# Designing a Minibinder for an Acyl-CoA Thioesterase

The target was an acyl-CoA thioesterase from unclassified Chloroflexota.

Target sequence: MKLEALPRITASHLVKSIDLNHHGTLFAGRMAEWLVEAGFMTARQALNCTPDRLVCVRLHGMDFRKSVVGGETLVMEGRIAYVGRSSITVYVEAWPLRGENAVSTNGFVSFVHIMDERATPHGLEIEPPTEPEAKALWDLVVAERQRR

Starting binder: MTLKELDAVLEKAATDDELWKRVKEGAKKFMKEKGKGLDFPAELIDLDTMTRESAIKFLSGFSPKTAQKFADALGEFLNS

Predicted starting complex, target first:
């Protein structure tokens, strides 16, 4: 199965005054929460599993590039970066909807497929990608996993 | 410490390696010990996988309530 055949998930959020830190920008905790949510939706769609079968275990490699201000529409896109035997990692990008669509924050969200509270194979088998963009993301996750 | 003092510490940590090392240790301790009480999934976040620049932006951007809790914890940690 080719990685590129897996669905991408898009989500949008309005940045409200209650979402702002003392600098007047979207607070980092809200951004992290939204990254995890986008990752979860993307992983579930790819595995076609019920929510109780998927546990978030890490948010990693976050890159905060620029701030997001109140009143903006924040768009997020999740794509599968890596598929292990019982694990799946989603790469999420977030940007304010301003025509330029310059990424403000990105990161990796890793999940483990479970049954009866034990890691179990999810059955999705993906060969390592050869397309340059997908290969770069896959290789980053492999390298991070090897350092663990 | 105050939020203004926290901002100053994080700004200096961007270019001061020894200060950054201690700030990162304090932030990891804060997130581990207080994580379940925070307004984000702190226990899932791996600061060691972030660049210093991104980590500082993350730590600078907490909600007002969390920022004050972090400022208090970090101030105590740096003075220990």
């Amino acid at each position: 199965m080719k990685l590129e055949a897996l669905p991408r998930i898009t989500a949008s959020h309005l940045v409200k005054s209650i979402d702002l830190n003392h600098h007047g920008t979207l607070f980092a905790g809200r951004m992290a929460e939204w990254l995890v949510e986008a990752g979860f939706m993307t992983a579930r769609q790819a595995l076609n599993c019920t929510p109780d079968r998927l546990v978030c275990v890490r948010l990693h490699g976050m890159d905060f590039r620029k701030s997001v201000v109140g009143g903006e529409t924040l768009v997020m896109e999740g794509r599968i970066a890596y598929v292990g035997r019982s694990s799946i990692t989603v790469y999420v990008e977030a940007w304010p909807l301003r025509g330029e669509n310059a990424v403000s924050t990105n990161g990796f969200v890793s999940f483990v497929h479970i049954m009866d509270e034990r890691a179990t194979p999810h059955g999705l088998e993906i060969e390592p990608p050869t397309e340059p963009e997908a290969k770069a993301l896959w290789d980053l996750v492999v390298a991070e996993r090897q350092r663990r | 410490m105050t939020l203004k003092e926290l901002d100053a510490v994080l700004e200096k940590a961007a270019t001061d390696d020894e200060l950054w090392k201690r700030v990162k240790e304090g932030a990891k301790k804060f997130m581990k010990e207080k994580g379940k009480g925070l307004d984000f999934p702190a226990e899932l976040i791996d600061l060691d996988t972030m660049t210093r620049e991104s980590a500082i932006k993350f730590l600078s951007g907490f909600s007002p309530k969390t920022a004050q809790k972090f400022a208090d914890a970090l101030g105590e940690f740096l003075n220990s």

Every structure and binding effect here came from computation, not from measurement.

## Along the target's strand and neighboring loops

We began with Thr49Tyr and Ala67Ile in the binder. Thr49 had rested against the target's His60 and hydrogen-bonded to its Gly61 backbone, while Ala67 grazed its His22. Grafting these changes onto the parent sequence loosened the predicted grip. Tyr49 reached the target's Glu144, Arg147 and Arg148, and Ile67 met His22, but the binder's Asp46 lost its salt bridge to Arg58 and backbone bond to Leu59. Perhaps the added bulk displaced that loop.

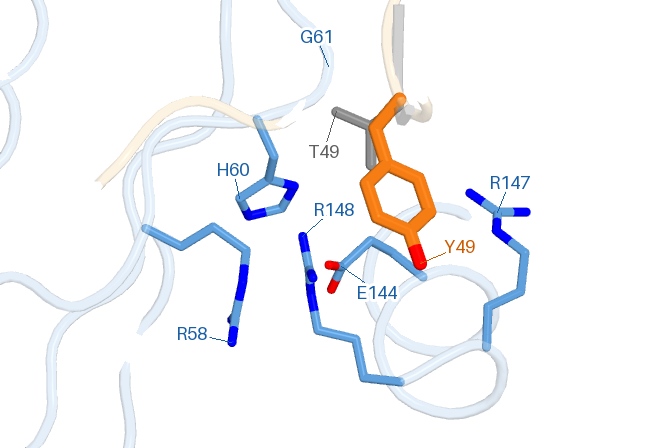
Thr49Tyr near the target's His60, Gly61, Glu144, Arg147 and Arg148, with the old side chain gray, the new one orange and target residues blue. In every panel, a dashed line is a polar contact in that particular model; the text counts only contacts that most of the models share.

Next came Gly61Met, where the binder's glycine had made backbone hydrogen bonds with the target's Asn21 and Ala28. This left the modelled hold looser. Methionine kept those bonds and touched the target's Phe27, Ala28 and Phe64, but the binder's Lys57 lost its backbone partners, Phe64 and Arg65. Making room for a side chain probably shifted the helix.

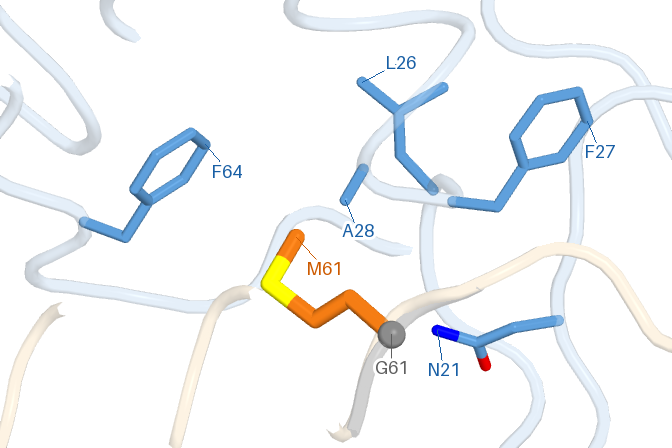
Gly61Met beside the target's Asn21, Phe27, Ala28 and Phe64.

Another design paired Ser54Met with Phe62Glu. The binder's Ser54 had hydrogen-bonded to the target's Asp63 and Phe64 backbone, and Phe62 lay at the interface's edge, near Phe27 and Ala28. The predicted verdict was much worse binding. Met54 kept contact without hydrogen bonds, Glu62 remained peripheral, and the binder's Asp46 lost its salt bridge and backbone bond. Losing the hydroxyl or replacing an aromatic ring with a charge could each have contributed.

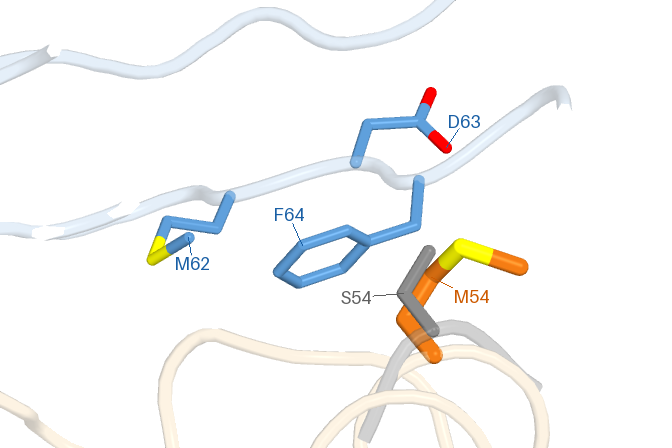
Ser54Met beside the target's Met62, Asp63 and Phe64.

Asp46Asn and Ser54Ala then removed the binder carboxylate that paired with the target's Arg58 and the hydroxyl that bonded to its Asp63 and Phe64. In predicted binding, this design was far inferior to the parent sequence. Both new residues only skimmed the target, and even the backbone bond to its Leu59 vanished. Giving up both polar anchors was probably too costly.

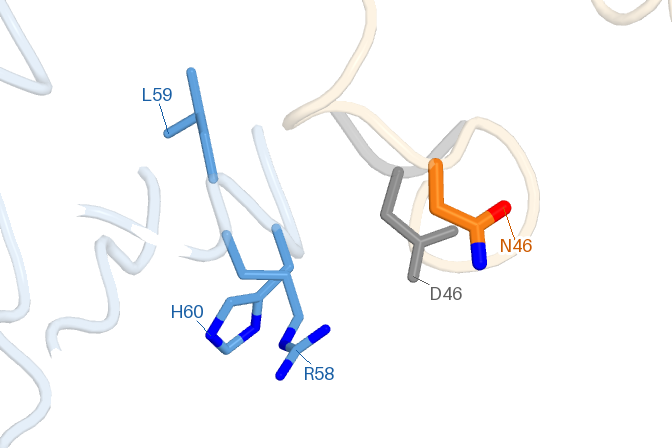
Asp46Asn near the target's Arg58, Leu59 and His60.

The binder was next changed by Met50Leu, at a residue that had nestled against the target's Met62 and Phe64. What followed was a computed impairment. Leucine touched the target's Gly61 and Met62 but missed Phe64 here, suggesting that a longer, unbranched chain fitted this greasy patch better.

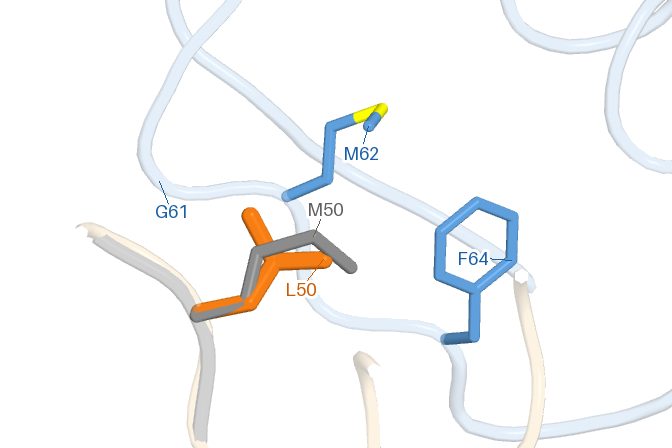
Met50Leu beside the target's Gly61, Met62 and Phe64.

## The binder's long loop

Asp39Glu lengthened a binder side chain that had only brushed the target's Phe27. Introducing it raised the predicted affinity, and it entered the parent sequence. Glu39 was just as marginal, now near the target's Glu33, so the contacts did not explain the gain.

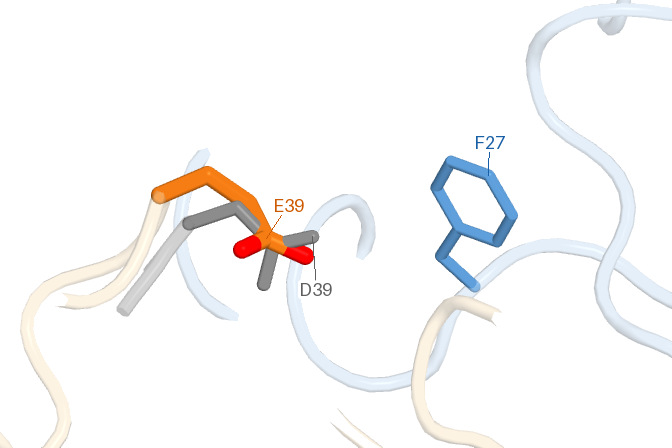
Asp39Glu near the target's Phe27.

Asp46Met revisited the binder residue that lay against the target's Arg58 and His60, forming a salt bridge with the arginine. Grafting it in weakened the modelled grip. Methionine preserved the packing and the backbone bond to the target's Leu59, but not the salt bridge. As with the asparagine design, this suggested that the negative charge mattered.

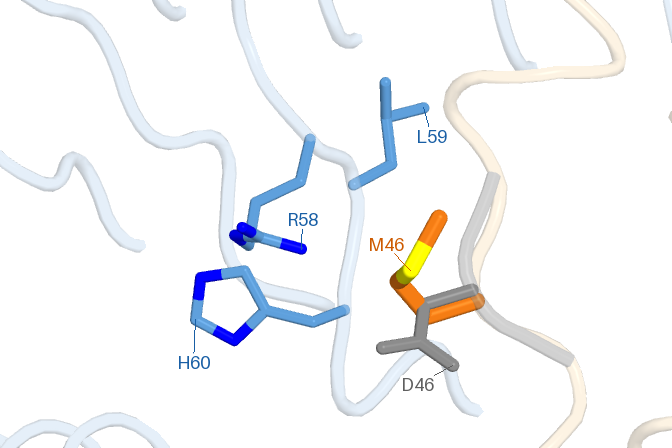
Asp46Met beside the target's Arg58, Leu59 and His60.

Leu44Val shortened a binder residue that touched the target's Cys56 and Val57 and bonded backbone to backbone with its Leu59. The predicted hold stayed about as it was, so leucine remained. Valine kept those interactions and added the target's Arg58. Apparently either aliphatic side chain could support the backbone pairing.

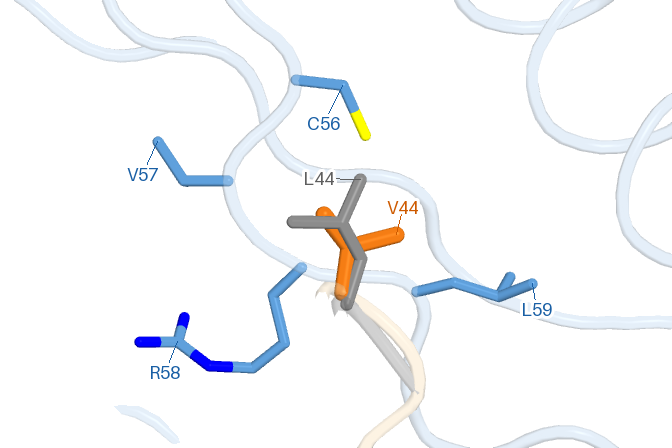
Leu44Val along the target's Cys56, Val57, Arg58 and Leu59.

Gly37Asp and Thr49Ser arrived together. The binder's Gly37 had no lasting target contact, while Thr49 engaged the target's His60 and Gly61. The computed verdict was improved binding, and both changes were carried forward. Ser49 reproduced threonine's interactions and Asp37 found no steady partner, so the contacts revealed neither the reason nor which change deserved credit.

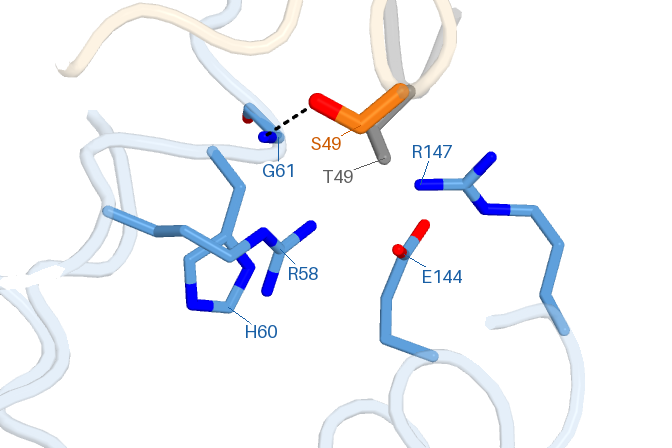
Thr49Ser near the target's Arg58, His60 and Gly61.

Thr51Pro altered a binder loop position with no persistent target contact. For binding, it was predicted to be inferior to the parent sequence. Proline only grazed the target's Met62, and the binder's Lys57 lost its bond to the Phe64 backbone. The rigid ring may have constrained the approach to the next helix.

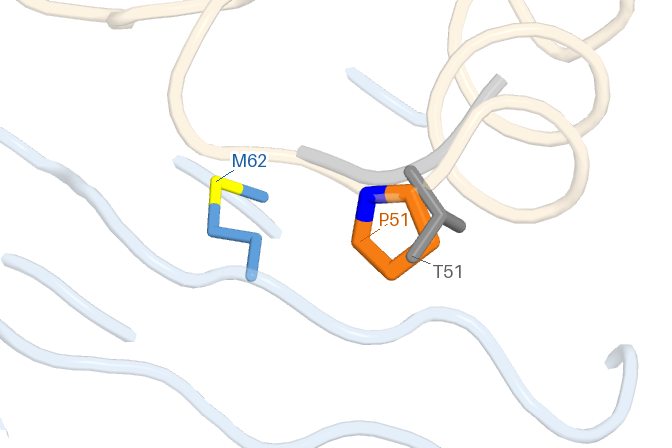
Thr51Pro near the target's Met62.

Then came Ile45Leu, at a binder residue seated against the target's Leu59 and Met62. What followed was a large predicted impairment. Leucine touched the same partners, yet the binder's Phe58 lost Met62 and its Lys57 lost the Phe64 backbone bond. Isoleucine's particular branching probably helped position the surrounding interface.

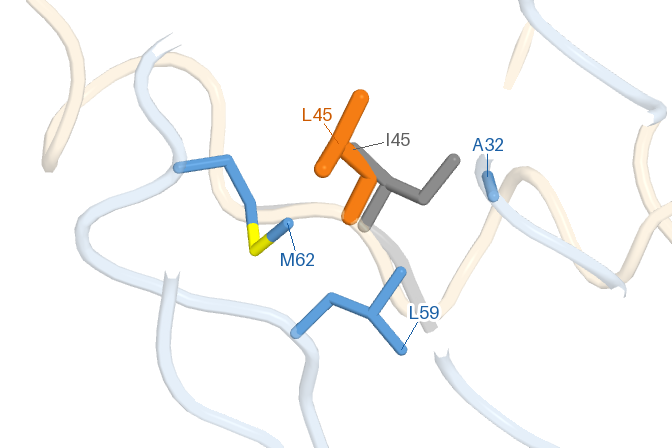
Ile45Leu beside the target's Ala32, Leu59 and Met62.

Glu39Asp and Leu44Tyr restored the binder's original aspartate, where glutamate had skimmed the target's Glu33, and replaced the leucine lying along its Cys56 and Val57. Introducing them lowered the expected affinity. Asp39 met the target's Phe27, while Tyr44 kept leucine's contacts and added Arg58. Undoing the earlier gain might have sufficed, so tyrosine's own effect remained unclear.

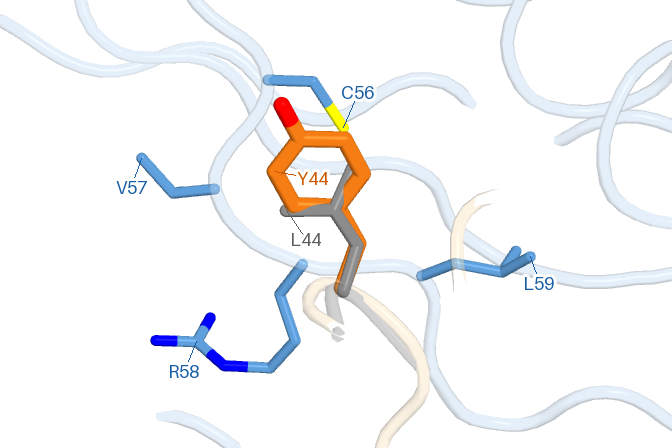
Leu44Tyr along the target's Cys56, Val57, Arg58 and Leu59.

## The helices and the hydrophobic patch

We turned to Phe58Glu and Pro64Arg. The binder's Phe58 had covered the target's Ala28, Met62 and Phe64, and Pro64 had touched its Phe27. Grafting in the pair greatly loosened the predicted grip. Glu58 retained only Phe64, and Arg64 lay against the target's His22. A carboxylate in that nonpolar patch was a likely cause, though the arginine was never tested separately.

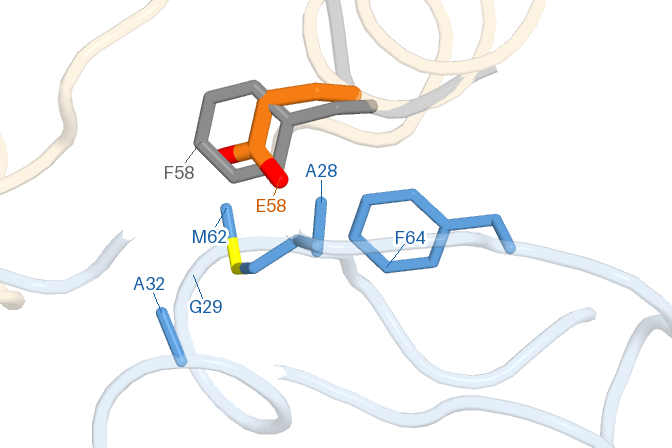
Phe58Glu beside the target's Ala28, Met62 and Phe64.

Ile45Gln and Lys57Val changed the binder's isoleucine against the target's Leu59 and Met62, and the lysine that lay along its Phe64 and bonded to that backbone. They left the modelled hold far looser. Gln45 lost Leu59, and Val57 touched Phe64 without the hydrogen bond. Since even leucine had been costly at position 45, a polar amide probably fitted poorly, though valine may have shared the blame.

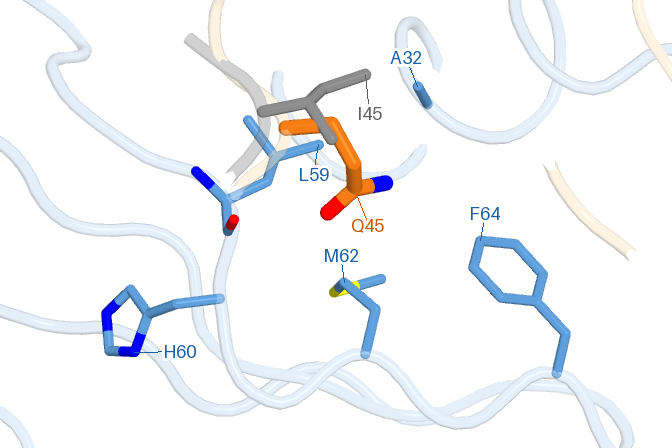
Ile45Gln near the target's Leu59, Met62 and Phe64.

Lys4Glu reversed a charge on the binder's first helix, where the lysine had no regular target partner. The predicted verdict was essentially steady binding, and the change was not kept. Glutamate also stayed clear of the target, which presumably explained the indifference.

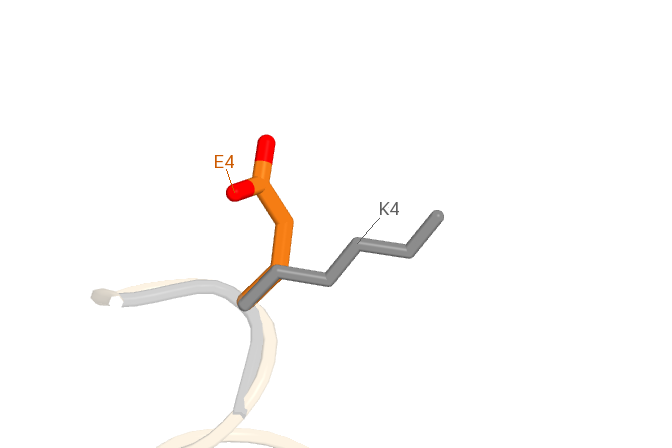
Lys4Glu, with no target residue close enough to be drawn.

Ser54Asp and Lys57Glu replaced binder residues that both hydrogen-bonded to the target's Phe64 backbone, with the serine also bonding to Asp63. This design was computed to bind less well than the parent sequence. Asp54 kept the backbone bond but put like charge beside the target's Asp63, while Glu57 traded its bond for one to the target's Ser67. Repulsion plausibly contributed.

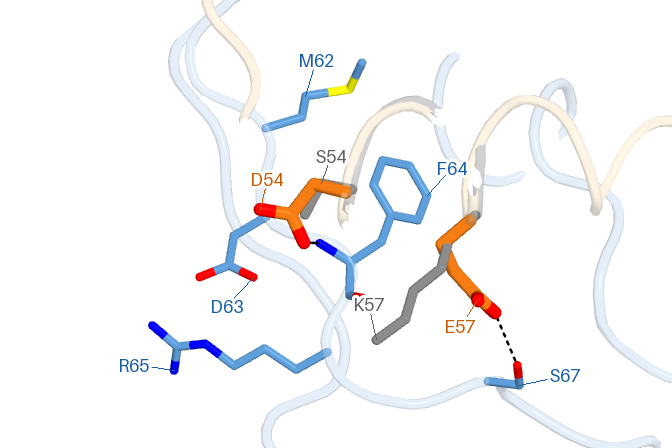
Ser54Asp and Lys57Glu near the target's Asp63, Phe64, Arg65 and Ser67.

## The ends of the long loop

The binder was then changed by Leu38Gly, at a leucine with no stable target contact. What followed was a predicted enhancement, and the change joined the parent sequence. Gly38 hardly touched the target's Phe27, but neighboring Asp37 now settled against Phe27 and Gly29 and hydrogen-bonded to the Gly29 backbone. Glycine's flexibility probably allowed this approach, outweighing contacts lost elsewhere, including the binder's Ser54 bond to Asp63.

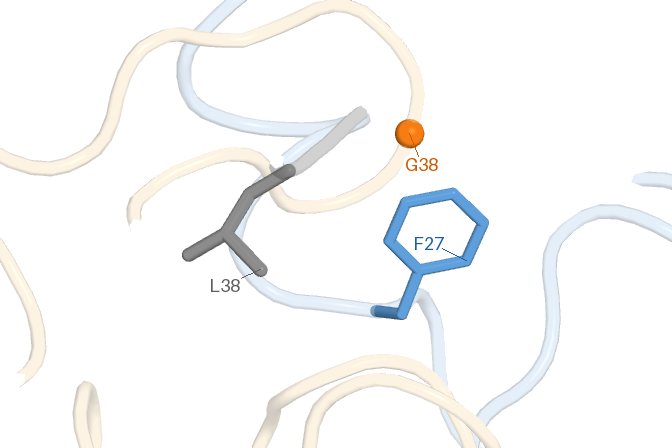
Leu38Gly near the target's Phe27, with the old binder laid onto the new pose.

Ser49Asp and Met50Leu altered the binder's serine at the target's His60 and Gly61, and its methionine against Met62 and Phe64. Introducing them sharply lowered the predicted affinity. Asp49 kept the Gly61 bond but lost His60, Leu50 retained both partners this time, and the binder's Asp37 lost its new contacts. Leucine alone had been unfavorable earlier, and a charge at position 49 may have compounded that.

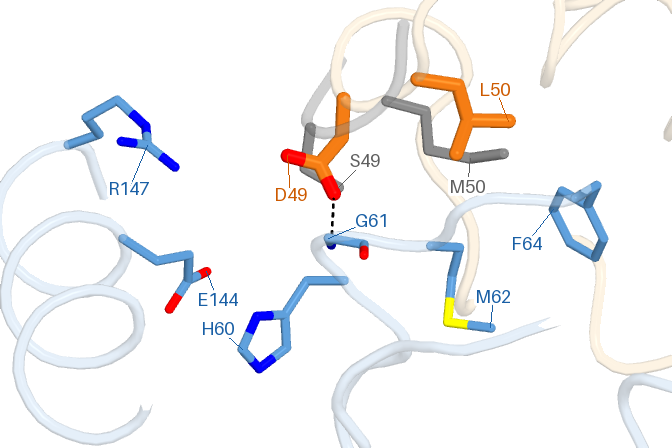
Ser49Asp and Met50Leu near the target's His60, Gly61, Met62 and Phe64.

## The whole interface

The best design carried Gly37Asp, Leu38Gly, Asp39Glu and Thr49Ser. It was predicted to bind far better than the starting binder, with a confidently modelled interface.

Final binder: MTLKELDAVLEKAATDDELWKRVKEGAKKFMKEKGKDGEFPAELIDLDSMTRESAIKFLSGFSPKTAQKFADALGEFLNS

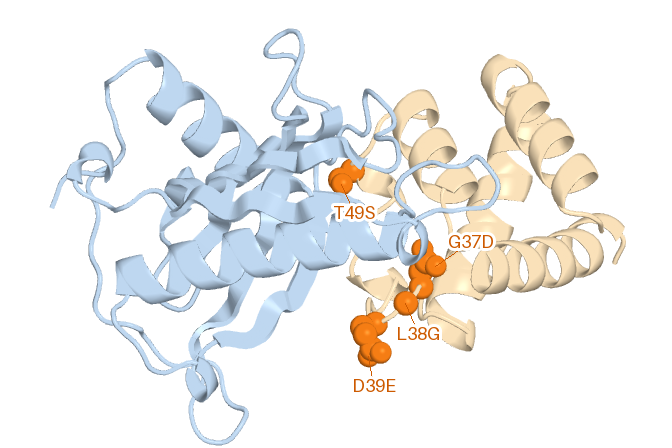
The final complex, with the target pale blue, the binder pale orange and side chains that differ from the start shown as orange spheres.

Against this target, the predictions favored a binder loop pairing its backbone with the target's Leu59, through leucine or valine at binder position 44 and an aspartate at 46 that also engaged Arg58. They favored specific hydrophobic shapes over the target's Leu59, Met62 and Phe64: the binder's Ile45, Met50 and, less directly tested, Phe58. Paired changes suggested small, neutral hydroxyl side chains at binder positions 49 and 54, and lysine at 57, for bonding to the target's backbone.

On the other flank, the predictions favored glycine at binder position 61, close to the target's Asn21 and Ala28, and a flexible Gly38 with Asp37 reaching Phe27 and Gly29, followed by Glu39. The binder's Leu3 and Asp7 engaged the target's His22, and Asp7 also His23, but neither was varied.

The predictions argued against bulk at binder position 61 and probably 49, proline at 51, loss of the charge at 46, polar groups in the hydrophobic patch, and acid beside the target's Asp63. Extra contacts from a new side chain tended not to pay when they disturbed the existing backbone hydrogen bonds.